# Reading a nanobody interface with kynurenine formamidase

The target is kynurenine formamidase (BNA7) from Scheffersomyces stipitis.

Target sequence: MSEKIVFYGKEQLQRIRIFNYSESNDKTLIVLHGGGWRDPRNSYNDFEDMANYILEEKKATNINIIGIDYRLSPFIKHPVHLIDVLTAFRYILENYKTGQLSIVGHSVGATLLLEILNYVEIIQTGLEQLETSEPSIEELQTLFDFISKNLTFKTMYFLDGIYDVRALLEEYPSYDFFVKSAFVSTVAIEEASQLSWKQHNEAFKIAVDKYEILHSLEDELLSLNQPKLFAKYLQDRKIECSFRTGNWGEHEQVYRSQAVSEHVLQNM

Starting nanobody, numbered sequentially along the chain: EVQLVESGGGLVQPGGSLRLSCAASGFTFDEYTMTWVRQAPGKGLEWVAVINQDGEKTDYVDSVKGRFTISRDNAKKSLYLQMNSLRAEDTAVYYCARYGSWKEKTFFDYRGQGTLVTVSS

Here is the predicted structure of the unmutated complex.
Amino acid sequence: MSEKIVFYGKEQLQRIRIFNYSESNDKTLIVLHGGGWRDPRNSYNDFEDMANYILEEKKATNINIIGIDYRLSPFIKHPVHLIDVLTAFRYILENYKTGQLSIVGHSVGATLLLEILNYVEIIQTGLEQLETSEPSIEELQTLFDFISKNLTFKTMYFLDGIYDVRALLEEYPSYDFFVKSAFVSTVAIEEASQLSWKQHNEAFKIAVDKYEILHSLEDELLSLNQPKLFAKYLQDRKIECSFRTGNWGEHEQVYRSQAVSEHVLQNM
Amino acid sequence: EVQLVESGGGLVQPGGSLRLSCAASGFTFDEYTMTWVRQAPGKGLEWVAVINQDGEKTDYVDSVKGRFTISRDNAKKSLYLQMNSLRAEDTAVYYCARYGSWKEKTFFDYRGQGTLVTVSS
């Protein structure tokens, strides 16, 4: 596996790791870490065991693996994490022949996957709350135009995710401290949650063929309430999804589980 | 062993200033984001300010923005909080703390014993 690092922006965390790449590969797996929007010990390297299982132990061919890092709170706030992820996708799609894309998001990484599905309204509303001049309106529209034309996914894997932040805080009031570090205000938290869960007649902004929800029964930080809420949300929109559980370790062990890596490999 | 020792607290009138200091030892100081948290009488912990490893990025709770300044000196392994235009609501025990994982269920993994700031006429 490679340790190649490429920067999609000027900040140290605006980077990707190329675990491997060949332009002849017709599939690419993107991996998106969690860490409560804030933990510098979480990075694209969280997925080294998954990448090693796929590339070295199973010797899978025809698959690229690329990990995305993004800037962390409290120094930036929502929606800047999401803007970074979309910027990373633009960079990847402009510079690499990816073939068919699939993505794994863990914890807050799964939150970001949910936000990608309705990224325009979420980003616009979040930036109004920040009262910032960057990115400019023109830069943002250029990014949105690129993403709408070019980004689609075969499979989204949502691994031990956070999906409904309001429900999370009702279940775990003590988690307030990390949620508040990622948003400028309680109002911003409530609006981002409402926009993610808003019932629409419109299709999602990003085409996705398959939704896979995975949750470890041994996760000590998140109950099954979160994935059950997300599965119901997809069902209410008449979107078929797979929902799987297993004994895949604690919250920070689930993405190291060979069973999880095998499931991802088999369903790309 | 991680040690964080605060100093500089005291009694001050509203509108006054204080500078808090924190001496760090037992870890590689310049590799860690550092933070100040406070606890007012009968209240829970409140995050106050944070500074990244090289001191170039900072953030503050809204109630202290423009009045408080966090800084660090990595050569001296020291963290500081300059507090200006103090208000009665700033009365609290102030803790120097090392920024922790969200899995610690609080703002930090280690903190000092604290230094008391009392703002009273």

Every structure and outcome here comes from a computational prediction, with nothing measured in the lab.

## CDR3 beside target F177

Binder T106, in CDR3, only grazes target F177. Does T106M affect how the nanobody binds?

Prediction: It seems to, as modelled binding weakens. The methionine cannot be placed with confidence, so contacts offer no explanation. The starting sequence remains the reference, the best design so far, on which each new mutation is made.

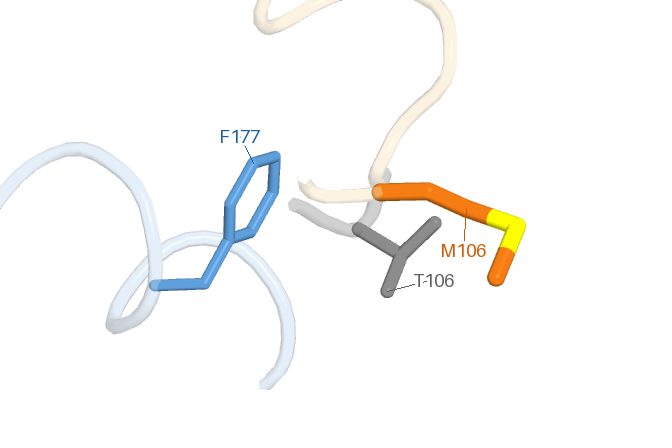
T106M beside target F177, with the old side chain in gray, the new one in orange and the target in blue. In every panel, a dashed line is a polar contact in that particular model; a bond that most other predictions lack is treated as absent in the text.

## CDR1 and CDR2 along the target's loops

Binder T33, in CDR1, makes marginal contact with target F75. Is T33Y an improvement?

Prediction: Yes, a large gain in computed binding, and this design becomes the reference. Y33 lies against target P40 and F75. Binder D59 also gains packing with target P74 and F75, and binder Y99 adds a hydrogen bond to the backbone of target R38. The tyrosine ring probably spans two target loops that threonine is too short to bridge.

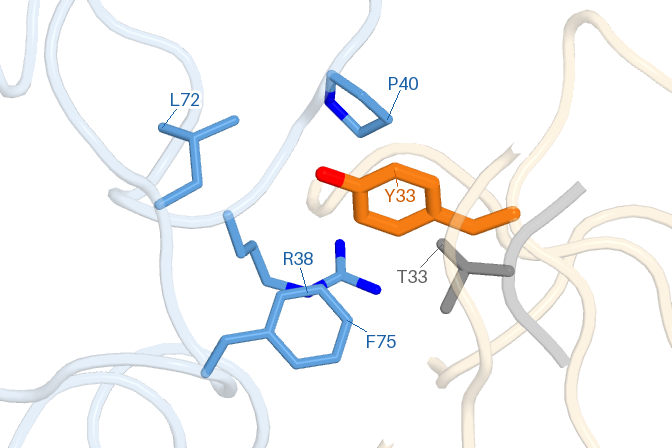
T33Y with target R38, P40, L72 and F75.

Binder D59, in CDR2, now rests against target P74 and F75. Does D59I weaken the interaction?

Prediction: No, the modelled interaction is essentially unaffected. Isoleucine touches the same pair, and binder Y99 gains contact with target P74. A hydrophobic side chain might seem better suited to these nonpolar rings, but the position apparently accepts either kind. The reference keeps D59.

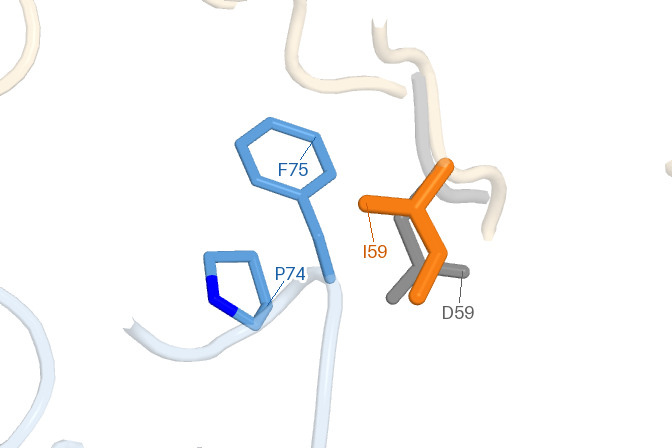
D59I with target P74 and F75.

Binder Y32, in CDR1, leans on target R41. Is Y32Q affinity-enhancing, affinity-reducing or neutral?

Prediction: Slightly affinity-reducing in the model, so Y32 stays. Glutamine trades the packing for a hydrogen bond to target R41. Binder Y99 gains a backbone hydrogen bond to that arginine, and binder W102 meets target D39. A flat ring against arginine may be worth a little more than polar bonds that must compete with water.

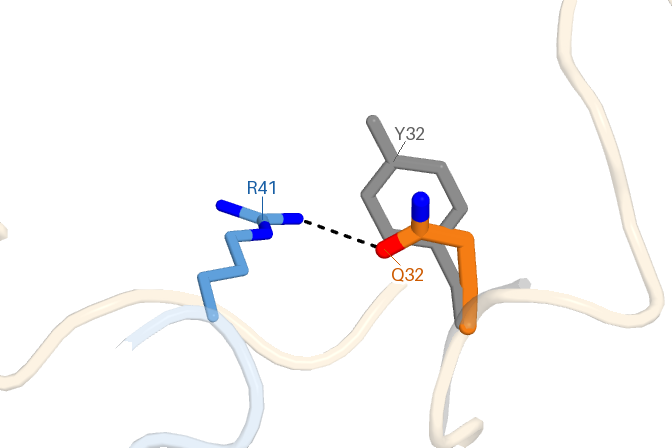
Y32Q with target R41.

## CDR3 at target R38

Binder G100 hydrogen-bonds through its backbone to target R38. If G100V is introduced, is binding expected to drop?

Prediction: Yes, it is expected to drop sharply, and G100 is retained. No reliable arrangement emerges for the valine, so the cause is uncertain. Glycine fits tight spaces and adopts backbone angles that branched residues resist, and either property could matter here.

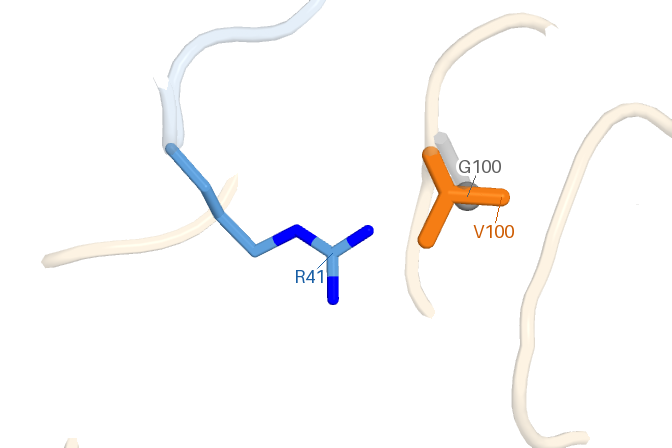
G100V with target R41.

Binder Y99 hydrogen-bonds to both the backbone and side chain of target R38, and packs against target R38 and P40. Would Y99M strengthen the grip?

Prediction: No, the modelled grip is far weaker, and the reference stands. Methionine keeps only the contact with target P40. Binder V50 and D59 lose target P74, and binder K105 loses target Y175, though binder W102 gains target D39. Giving up the hold on target R38 plausibly unsettles the wider interface.

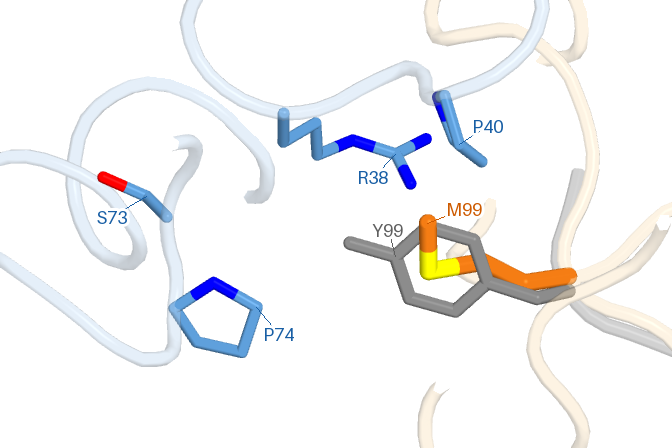
Y99M with target R38, P40, S73 and P74.

The reference therefore still has Y99 bonded to target R38 and touching target P40. Does Y99W represent an improvement?

Prediction: Yes, computed binding improves, and Y99W joins T33Y in the reference. W99 drops the hydrogen bond to the side chain of target R38 but keeps the one to its backbone, while covering target R38, P40 and P74. Binder W102 gains target L222, and binder F107 gains a backbone hydrogen bond to target R38. Tyrosine and tryptophan both offer a ring and a hydrogen-bond donor, which methionine lacks, and the larger ring probably fills the space better.

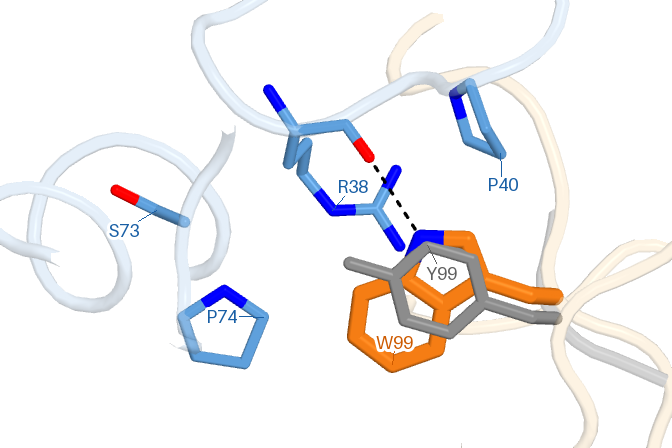
Y99W with target R38, P40, S73 and P74.

## CDR3 against the target's aromatic helix

Besides its backbone bond to target R38, binder F107 packs against F177 on a target helix. Does F107I weaken the interaction?

Prediction: Yes, the modelled interaction weakens, and the mutation is dropped. Isoleucine keeps the backbone bond but loses target F177, and binder W102 loses target L222. Binder K103 gains a salt bridge to target D39, a hydrogen bond to target N42 and contact with target E252, apparently without making up the loss. The branched side chain is probably too short to reach the helix.

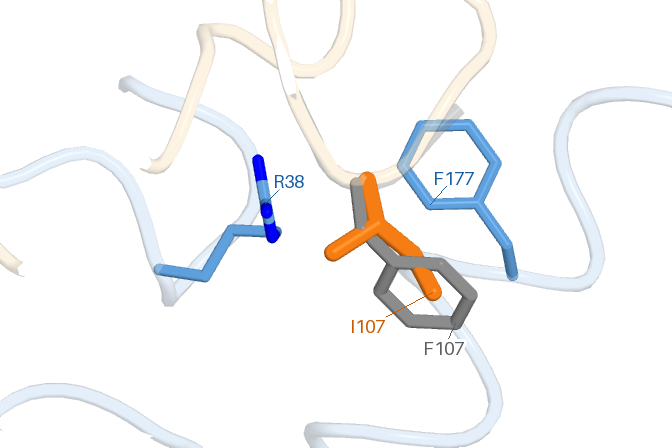
F107I with target R38 and F177.

F107M replaces the same binder ring, which lies against target F177, with a flexible chain. Does it enhance affinity, reduce it or leave it alone?

Prediction: It slightly reduces computed affinity, leaving the reference unchanged. Methionine preserves both the backbone bond to target R38 and the contact with target F177, though binder W102 again loses target L222. Its longer reach may explain why it costs less than isoleucine, while still falling short of ring-to-ring packing.

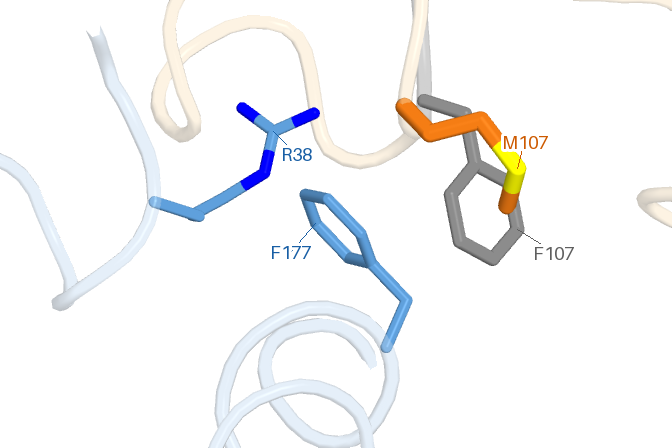
F107M with target R38 and F177.

Binder W102 nestles among target G35, G36, Y175, F178, L221, L222 and H251, with a backbone hydrogen bond to target D39. With W102M in place, is binding predicted to drop?

Prediction: Yes, it is predicted to drop, so W102 stays. Methionine touches only target F178 and L221. Binder W99, S101 and K105 lose their respective contacts with target P40, D39 and Y175, although W99 gains a backbone bond to target R41 and K105 meets target S174. This pocket seems to need a broad side chain that reaches its several walls at once.

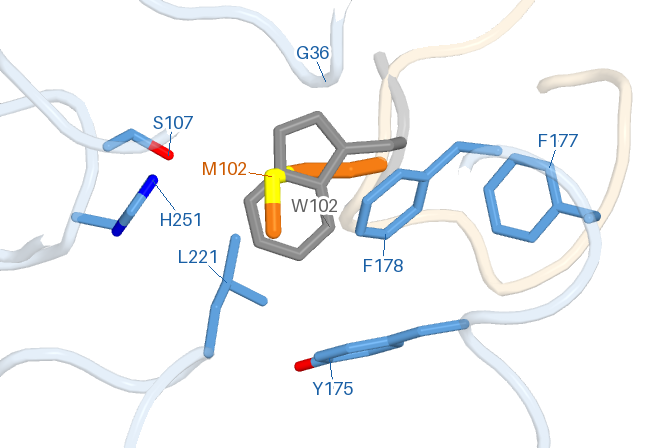
W102M with target G36, S107, Y175, F177, F178, L221 and H251.

Binder F107 still bonds to target R38 through its backbone and sets its ring against target F177. Would F107W strengthen the grip?

Prediction: Yes, the modelled grip strengthens slightly, and F107W enters the reference. W107 has the same partners, so the contacts alone do not explain the gain. More aromatic surface against target F177 would fit the order at this position: tryptophan, phenylalanine, methionine, then isoleucine.

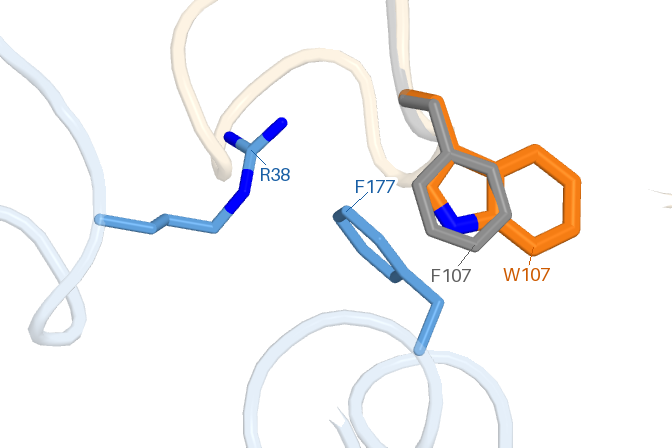
F107W with target R38 and F177.

## Polar contacts at target D39 and E11

Binder S101, in CDR3, hydrogen-bonds to target D39. Does S101N affect binding?

Prediction: It doesn't appear to in the model, and S101 is kept. Asparagine packs against target D39, bonds to it through both backbone and side chain, and also bonds to target N42. Binder W102 gains target F177 but loses its backbone bond to target D39, while binder W99 and K105 lose target P40 and Y175, respectively. The gains and losses may simply cancel.

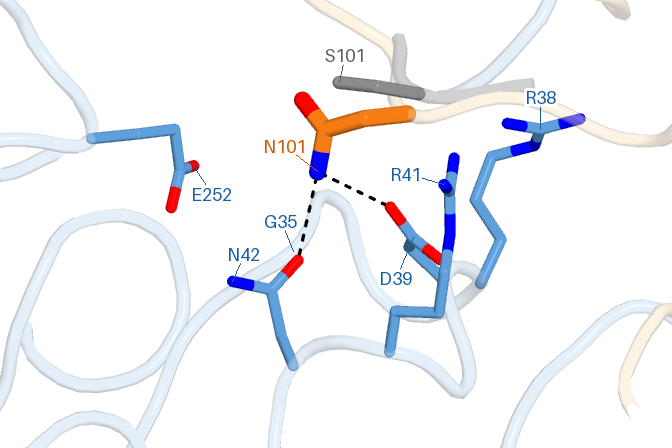
S101N with target G35, R38, D39, R41, N42 and E252.

S101H puts a polar ring in place of that serine and its bond to target D39. Is this design an improvement?

Prediction: No, computed binding is neither better nor worse, and the reference stands. Histidine lies against target D39 and E252 and hydrogen-bonds to the latter. Binder W102 loses its backbone bond to target D39, and binder K105 loses target Y175. The position seems to tolerate polar residues of different sizes.

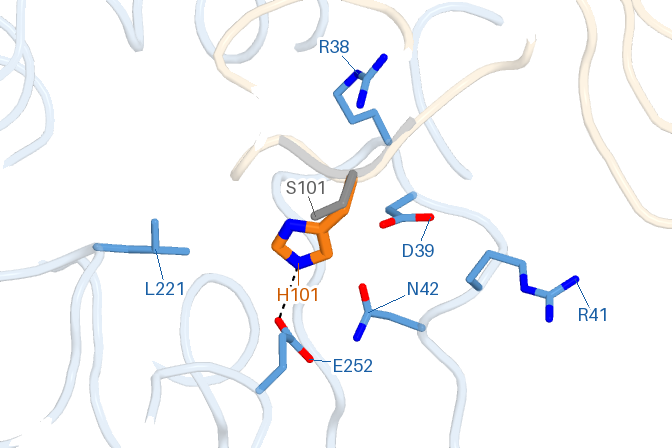
S101H with target R38, D39, R41, N42, L221 and E252.

Binder K57, in CDR2, forms a salt bridge with target E11 and touches target F75. Does K57Y weaken the interaction?

Prediction: No, the modelled interaction is about the same, and K57 remains. Tyrosine hydrogen-bonds to target E11 and still touches target F75. Binder E56 comes near the like-charged target E11, and binder S101 and W102 lose their bonds to target D39. The salt bridge appears dispensable, at least when the replacement keeps both partners.

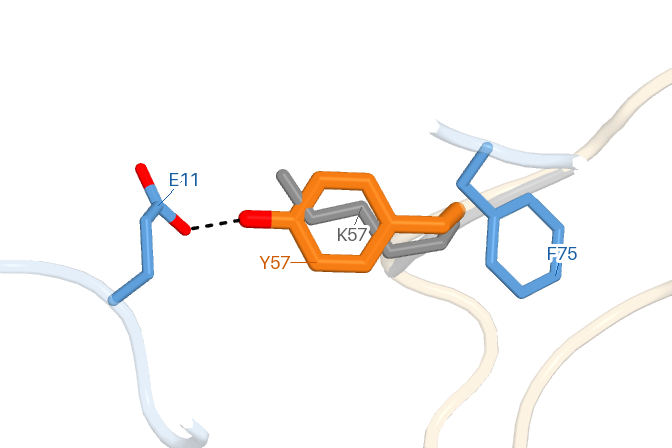
K57Y with target E11 and F75.

## The whole interface

The best design carries T33Y, Y99W and F107W. Its interface is confidently modelled, and it is predicted to bind far better than the starting nanobody.

Its sequence: EVQLVESGGGLVQPGGSLRLSCAASGFTFDEYYMTWVRQAPGKGLEWVAVINQDGEKTDYVDSVKGRFTISRDNAKKSLYLQMNSLRAEDTAVYYCARWGSWKEKTWFDYRGQGTLVTVSS

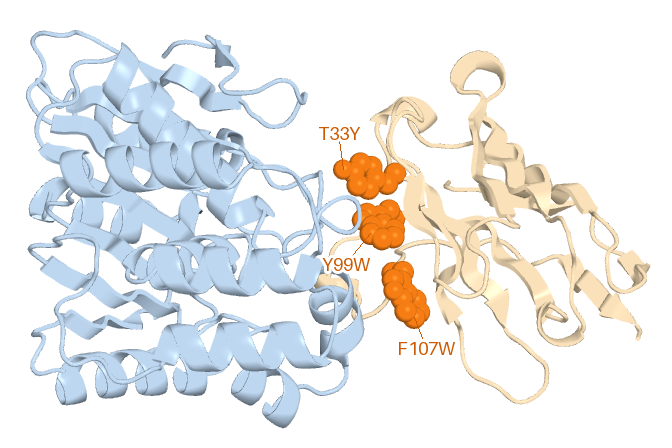
The final complex, with the target in pale blue, the binder in pale orange and the side chains changed by T33Y, Y99W and F107W as orange spheres.

The predictions favor large aromatic side chains at the binder positions that carry the interface. Y33 covers target P40 and F75, W99 packs across target R38, P40 and P74 while bonding to the arginine's backbone, W102 fills the pocket lined by target Y175, F178, L221 and H251, and W107 meets target F177. They also favor keeping binder G100 and T106 and, more mildly, Y32.

Binder positions 57, 59 and 101 accept the substitutions tried without predicted benefit, so a new hydrogen bond alone is a poor reason to choose a mutation. The predictions argue against adding bulk at binder positions 100 and 106, and against replacing the rings at 99, 102 and 107 with non-aromatic chains.